Q: The target is an MmcQ/YjbR family DNA-binding protein from Microbacteriaceae.

Target sequence: MDDGVVERFLEGLAGAGAGFPFGEGTRVWKVGGKVFALETERFGRPVVSVKALPENVVHVVAGVDGIAPGYHLNKKHWVTVDAGGIVEPGLVLELIEESHAIVVASLPRRLRLTLDGTATGSLNGDR

Starting minibinder: SSRIRDSMRRFANRIERAPEKGGNVEALFAMYANRARSLRAELARAGRERDARLMEEFIRLAERALEEFRRTGSVPPEFARRLRAIAERVLAQ

Structure prediction before any mutation:
């Protein structure tokens, strides 16, 4: 999968912003001040680490080549996903979107409503 | 919204490709089904009862597709077409 696809998808998520708190080797994505995705490289391959519900961590780690428990992260709540072509592109994007939704749901209601306003087109549909 | 339809479209596409992609089809269906149930709840909380019911229909049809896959090792193409048709109706005017 093209690295630009993942980055563009991340950029399009409501309230998402990126930085390099650990240096240029790891791009950290936050919403409402909380991390929901980390882009980095392992063994020359792009990976993205994302938060997931524990039951989904179990499903995808057991069921999908290229998905492992979170690297240097709480393994109950995080997975590390190969973004270089081993994992189906649609699944990579779905896992990213789920992570964003999990973190948004954890935000104070005031922040969630601000993000819902930003993402109104997404929830309301286009019609 | 467009995010919800996009997630539904991704699920339908995964179902269509189930025989071709390998991996643990049941584990992937379980993950997508959990996601779809969360999206249904989101629609219900937003007062979008018609759309929540469409999502319930989507989930049931996806479960039938999994049952067919278990029985035959493949999913008839009409399941994905039907799932996508429901996706286009969610949050439509």
């Amino acid at each position: 999968m093209d690295d630009g696809v993942v980055e563009r998808f991340l950029e399009g998520l409501a309230g998402a912003g990126a930085g390099f708190p650990f240096g240029e080797g790891t791009r950290v994505w936050k919403v409402g001040g909380k991390v929901f995705a980390l882009e980095t490289e392992r063994f020359g391959r792009p990976v993205v680490s994302v938060k997931a519900l524990p039951e989904n961590v179990v499903h995808v780690v057991a069921g999908v080549d290229g998905i492992a428990p979170g690297y240097h992260l709480n393994k109950k709540h995080w997975v590390t996903v190969d973004a270089g072509g081993i994992v189906e592109p649609g699944l990579v994007l779905e896992l990213i979107e789920e992570s964003h939704a999990i973190v948004v749901a954890s935000l104070p209601r005031r922040l969630r409503l601000t993000l819902d306003g930003t993402a109104t087109g997404s929830l309301n549909g286009d019609r | 919204s467009s995010r919800i339809r996009d997630s539904m479209r991704r699920f339908a596409n995964r179902i269509e490709r189930a025989p071709e992609k390998g991996g643990n089809v049941e584990a992937l269906f379980a993950m997508y089904a959990n996601r779809a149930r969360s999206l249904r709840a989101e629609l219900a909380r937003a007062g979008r009862e018609r759309d929540a019911r469409l999502m319930e229909e989507f989930i049931r049809l996806a479960e039938r597709a999994l049952e067919e896959f278990r029985r035959t090792g493949s999913v008839p193409p009409e399941f994905a077409r039907r799932l996508r048709a429901i996706a286009e109706r969610v949050l439509a005017q």

All structures and outcomes here are computed predictions, with no experimental confirmation.

In the first step, is the binder with I4W+Y32M predicted to bind worse than the starting design?

A: Yes, worse. The binder's Y32 rests against target L91 and E94, while its I4 has no stable partner. Losing the aromatic ring may be the cost, but the variant cannot be placed reliably, and the bulky tryptophan could also matter.

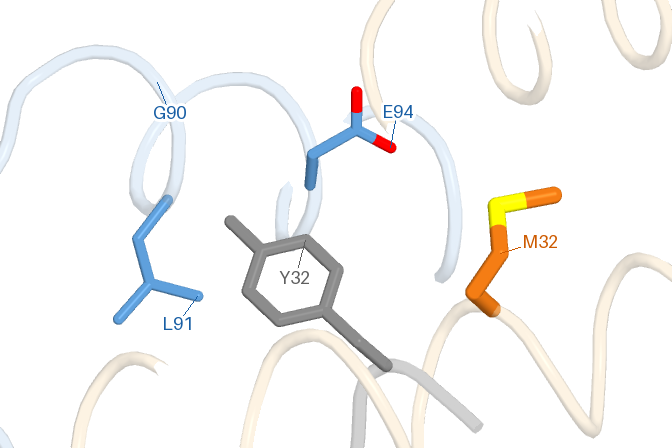
Y32M near target G90, L91 and E94, with the old side chain gray, the new one orange and target residues blue. Here and below, any dashes link polar atoms that lie close in one sampled model; the discussion ignores those that don't recur across predictions.

Q: Does R10S+A92H hurt predicted binding?

A: Yes, it hurts. Binder R10 forms salt bridges with target E94 and E97, which a short, neutral serine cannot replace. Binder A92 only grazes target R127, so R10S is the likelier cause, though the new pose is uncertain.

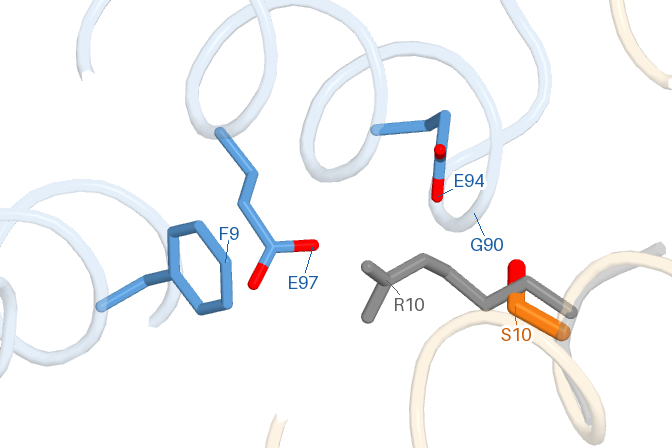
R10S overlaid on the earlier pose, near target G90, E94 and E97.

Q: Does N34H+E42V make the binder less effective?

A: Yes, it is predicted to be less effective. On the second helix, binder N34 hydrogen-bonds to target E55 and N56, while binder E42 has no consistent contact. Histidine may fit those bonds poorly, but there is no dependable pose to check.

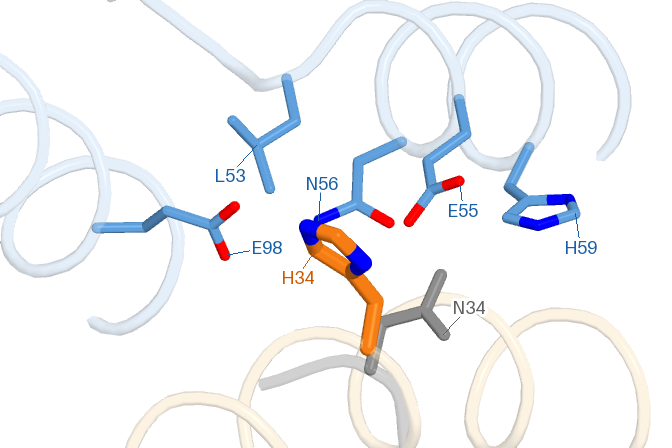
N34H overlaid on the earlier pose, near target E55, N56 and H59.

Q: Can L28I+M31V out-bind the starting design?

A: Yes, by a large predicted margin, and it becomes the working design. Binder M31 lies against target N56 and V60, whereas V31 meets target L91 and L95. Binder L28 leans on target V64, whereas I28 brushes target V64, E88 and L91. Binder Y32 also gains a hydrogen bond to the backbone of target L91. Together, these compact, branched side chains may seat the second helix better on the hydrophobic patch.

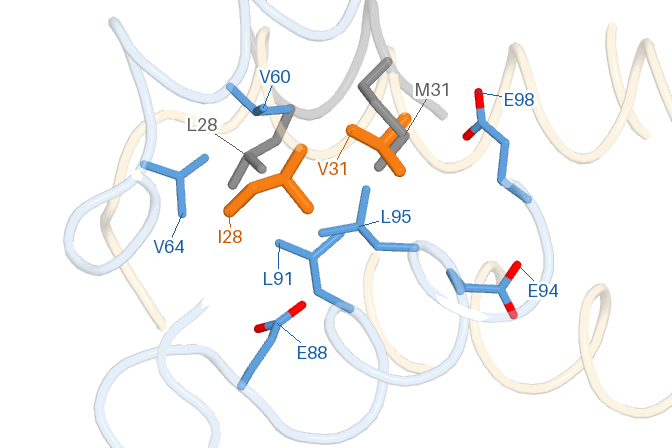
L28I+M31V among target V60, V64, L91 and L95.

Q: Is S1Q+R10H expected to bind worse than the working design?

A: Yes, far worse, with no reliable pose. Binder S1 only skims the target's tail, but binder R10 pairs with target E94 and E97. Histidine, shorter and mostly uncharged, probably cannot sustain those salt bridges.

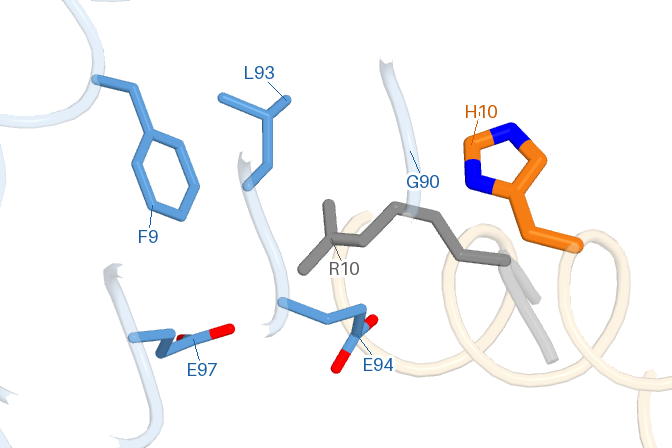
R10H near target G90, E94 and E97.

Q: Does R14L+Y32R hurt binding?

A: Yes, predicted binding drops sharply. Binder position 14 loses its salt bridge to target E88. Binder R32 gains one to target E94, but gives up tyrosine's packing and hydrogen bond with target L91, and binder V31 leaves target L95. The new charge pair apparently cannot offset these losses.

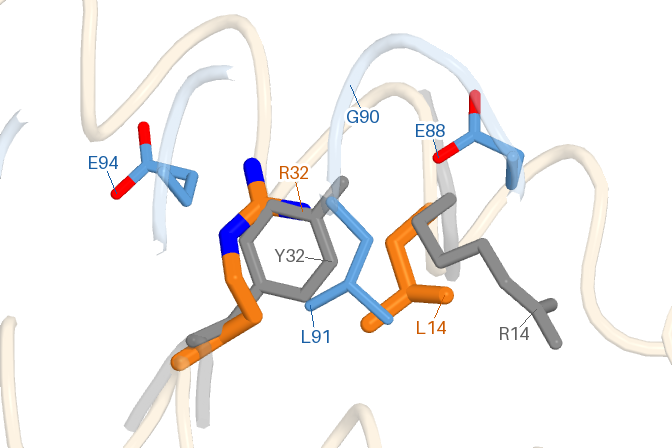
R14L+Y32R near target E88, L91 and E94.

Q: Does R3I+R35N make the binder less effective?

A: Yes, much less in the prediction, and its placement is unclear. Binder R3 hydrogen-bonds to the backbone of target G12 and touches target L13. Binder R35 lies against target E97 and E98, forming a salt bridge with the former. Removing two positive charges beside this acidic surface is plausibly costly.

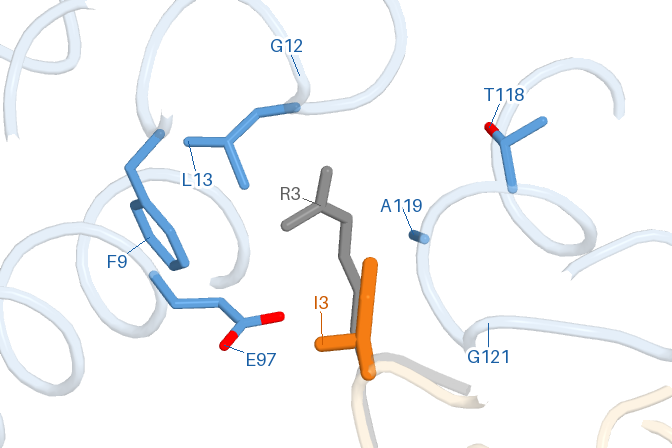
R3I overlaid on the earlier pose, near target G12, L13 and E97.

Q: Can A27G+Y32H out-bind the working design?

A: No, it is predicted to fall far short, with no trustworthy pose. Glycine removes the methyl that binder A27 sets against target H59 and G63, and may loosen the helix. Histidine probably cannot match tyrosine's reach to the backbone of target L91.

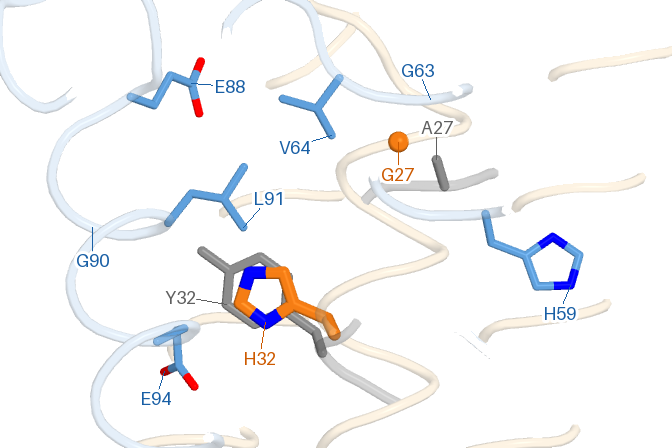
A27G+Y32H near target H59, G63, L91 and E94.

Q: Is N34D+E42S worse in predicted binding?

A: Yes, far worse. Binder N34 hydrogen-bonds to target N56, while binder E42 just grazes target A101. Aspartate removes a hydrogen-bond donor and adds negative charge near an acidic face. That could explain the drop, though the new contacts are unresolved.

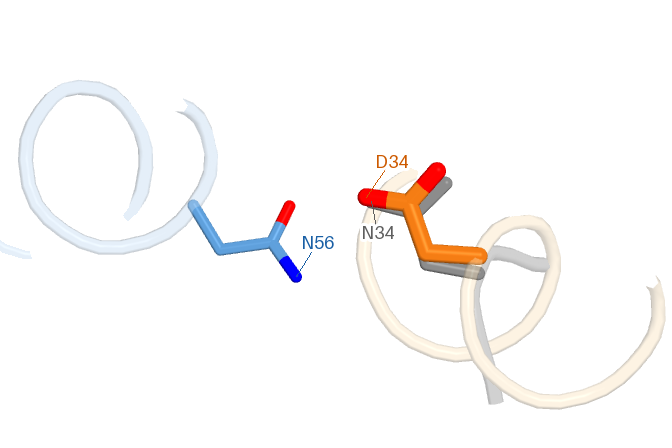
N34D overlaid on the earlier pose, beside target N56.

Q: Does R14L+I28V hurt modelled binding?

A: Yes, it hurts. Binder L14 trades a salt bridge for packing against target E88, G90 and L91. However, the binder's smaller V28 keeps only a faint touch on target L91, and binder Y32 loses both its contacts with that residue. Isoleucine's extra carbon may help support this cluster, but neither mutation is isolated.

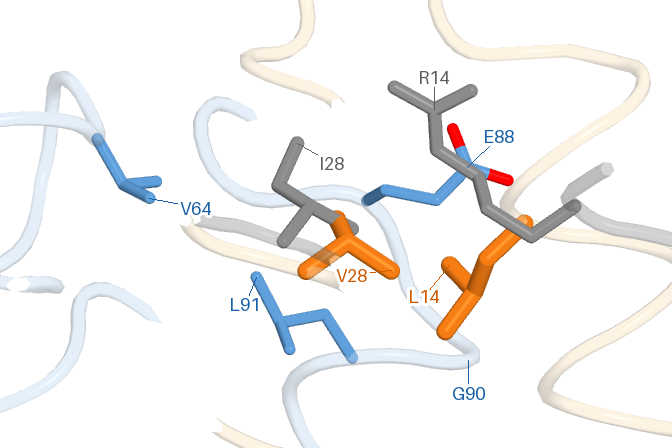
R14L+I28V near target V64, E88, G90 and L91.

Q: Does I28H+V31W make the binder less effective?

A: Yes, it is expected to be far less effective. Binder I28 and V31 face the hydrophobic patch around target L91. Histidine may be too polar there and tryptophan too large, although no convincing pose shows it.

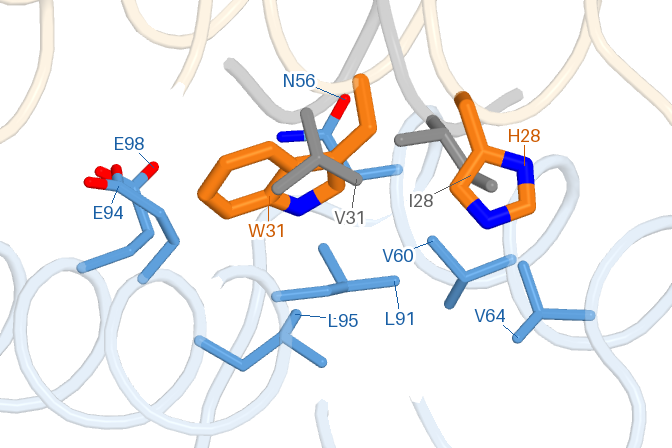
I28H+V31W among target V60, V64, L91 and L95.

Q: Can S1W+S2H out-bind the working design?

A: No, its predicted binding is far weaker. The binder's two serines lightly touch the target's tail around G125, and their replacements find no lasting partner. Binder R3 gains contact with target E97, but binder Y32 loses its hold on target L91. The local contacts do not explain that distant change.

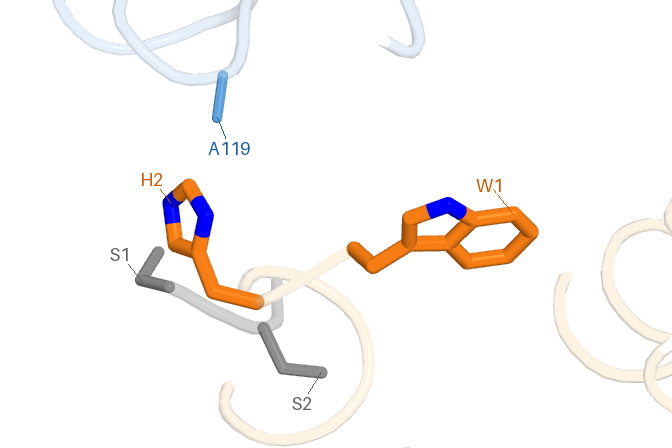
S1W+S2H near target A119, with the old binder overlaid on the new pose.

Q: Is D6E+Y32N predicted to bind worse?

A: Yes, much worse, and it cannot be positioned with confidence. Binder D6 has no regular target contact, so suspicion falls on Y32N. Asparagine lacks the broad ring that covers target L91 and E94.

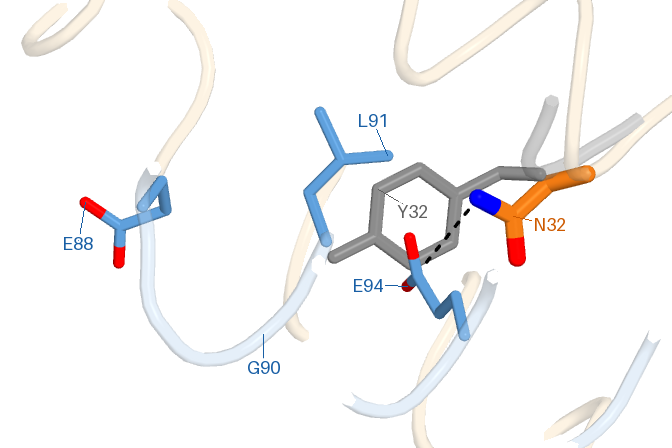
Y32N near target L91 and E94.

Q: Does R10H+R14L hurt computed binding?

A: Yes, severely, leaving the pose undetermined. These arginines tie the binder's first helix to target E88, E94 and E97. Neither replacement is likely to supply that charge pairing.

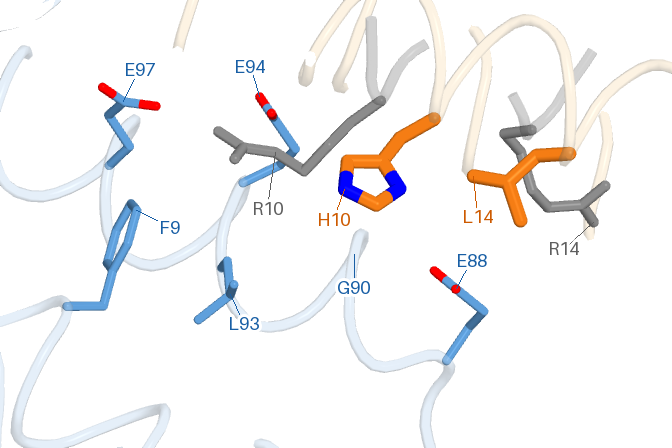
R10H+R14L near target E88, E94 and E97.

Q: Does R14F+N24Q make the binder less effective?

A: No, it is predicted to be more effective, and both mutations join the working design. Binder N24 touches target G63, whereas the longer Q24 lies against target V64 and D65 and hydrogen-bonds to the latter's backbone. Binder F14 gives up the salt bridge and only brushes target E88, while binder R10 gains contact with target L93. Glutamine's reach is a plausible contributor, though the mutations come together.

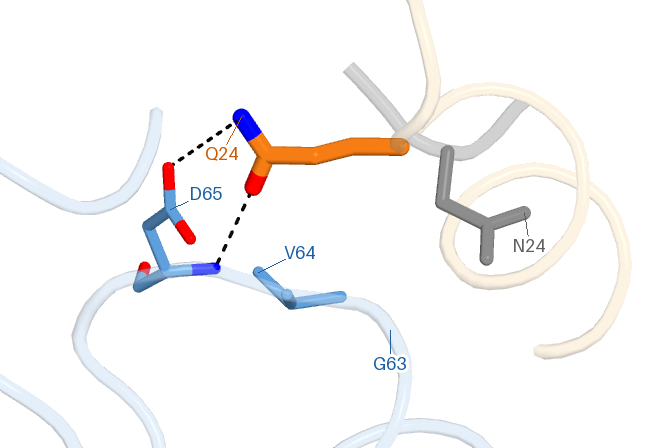
N24Q beside target G63, V64 and D65.

Q: Can the binder with R48Q+L91P out-bind the working design?

A: No, the prediction is a tie, so neither mutation is kept. The binder's loop residues R48 and L91 both lose contact with target L123, suggesting that those peripheral contacts contribute little.

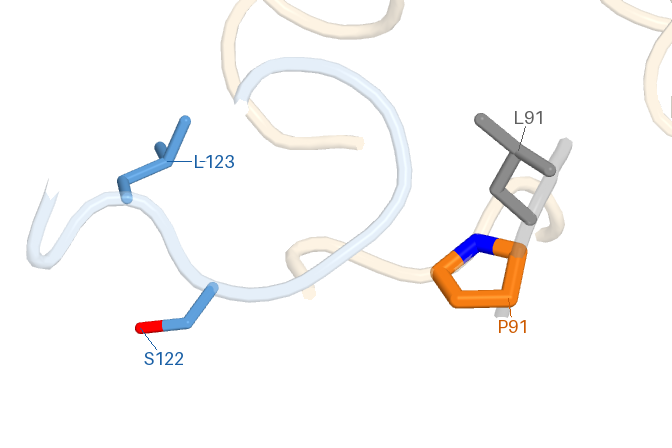
Binder L91P near target S122 and L123.

Q: Is Q24N+V75S expected to bind worse?

A: Yes, worse. The binder's shorter N24 loses the hydrogen bond to target D65 and only skims that loop, and the pose shifts. Binder position 75 has no stable target contact either way. This supports a role for glutamine, although V75S could affect the binder's own fold.

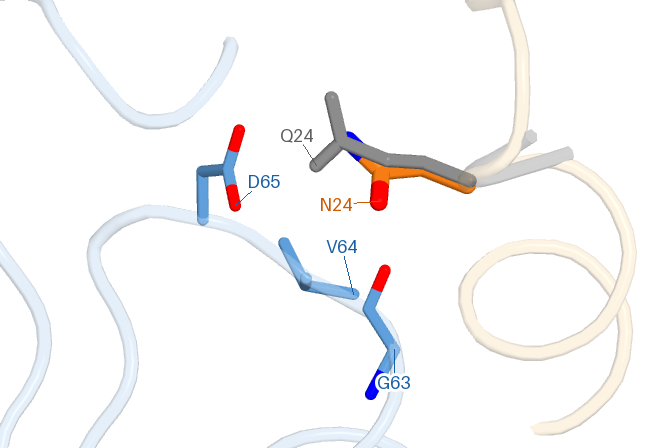
Q24N beside target G63, V64 and D65.

Q: Does R5K+L91A hurt the binder's predicted binding?

A: No, it is essentially unchanged, and the working design stays. Binder position 5 loses a faint contact with target G125, binder position 91 leaves target L123, and the pose moves. Again, these contacts with the target's tail appear dispensable.

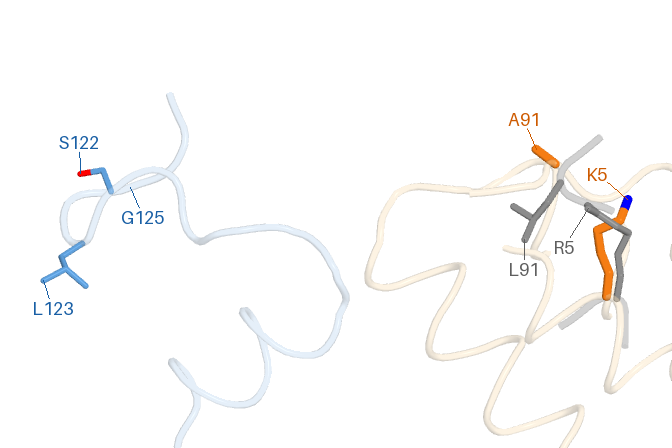
Binder R5K+L91A near target S122, L123 and G125.

Q: Which design ranks best overall?

A: The one carrying R14F+N24Q+L28I+M31V. It has a confidently modelled interface and is predicted to bind far better than the start.

Final sequence: SSRIRDSMRRFANFIERAPEKGGQVEAIFAVYANRARSLRAELARAGRERDARLMEEFIRLAERALEEFRRTGSVPPEFARRLRAIAERVLAQ

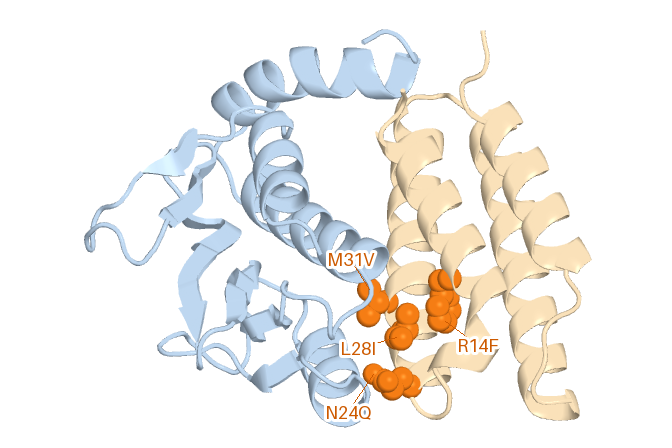
The whole final complex, with the target pale blue, the binder pale orange and side chains that differ from the start as orange spheres.

Q: What does this target want from a binder?

A: The predictions favor compact, branched hydrophobic residues at binder positions 28 and 31, here isoleucine and valine, against target L91. Beside them, they favor binder Y32, which both covers that leucine and hydrogen-bonds to its backbone. Around this core, they favor binder R10 and R35 for pairing with target E94 and E97, a neutral N34 for target N56, Q24 for the backbone of target D65, and a small A27 against target G63.

Binder position 14 need not be charged, and binder positions 5, 48 and 91 appear tolerant. The predictions argue against replacing the binder's Y32, removing its central arginines, making position 34 acidic, or putting bulky or polar rings at positions 28 and 31 or at its N-terminus. Every step pairs two mutations, so each single-position preference remains an inference.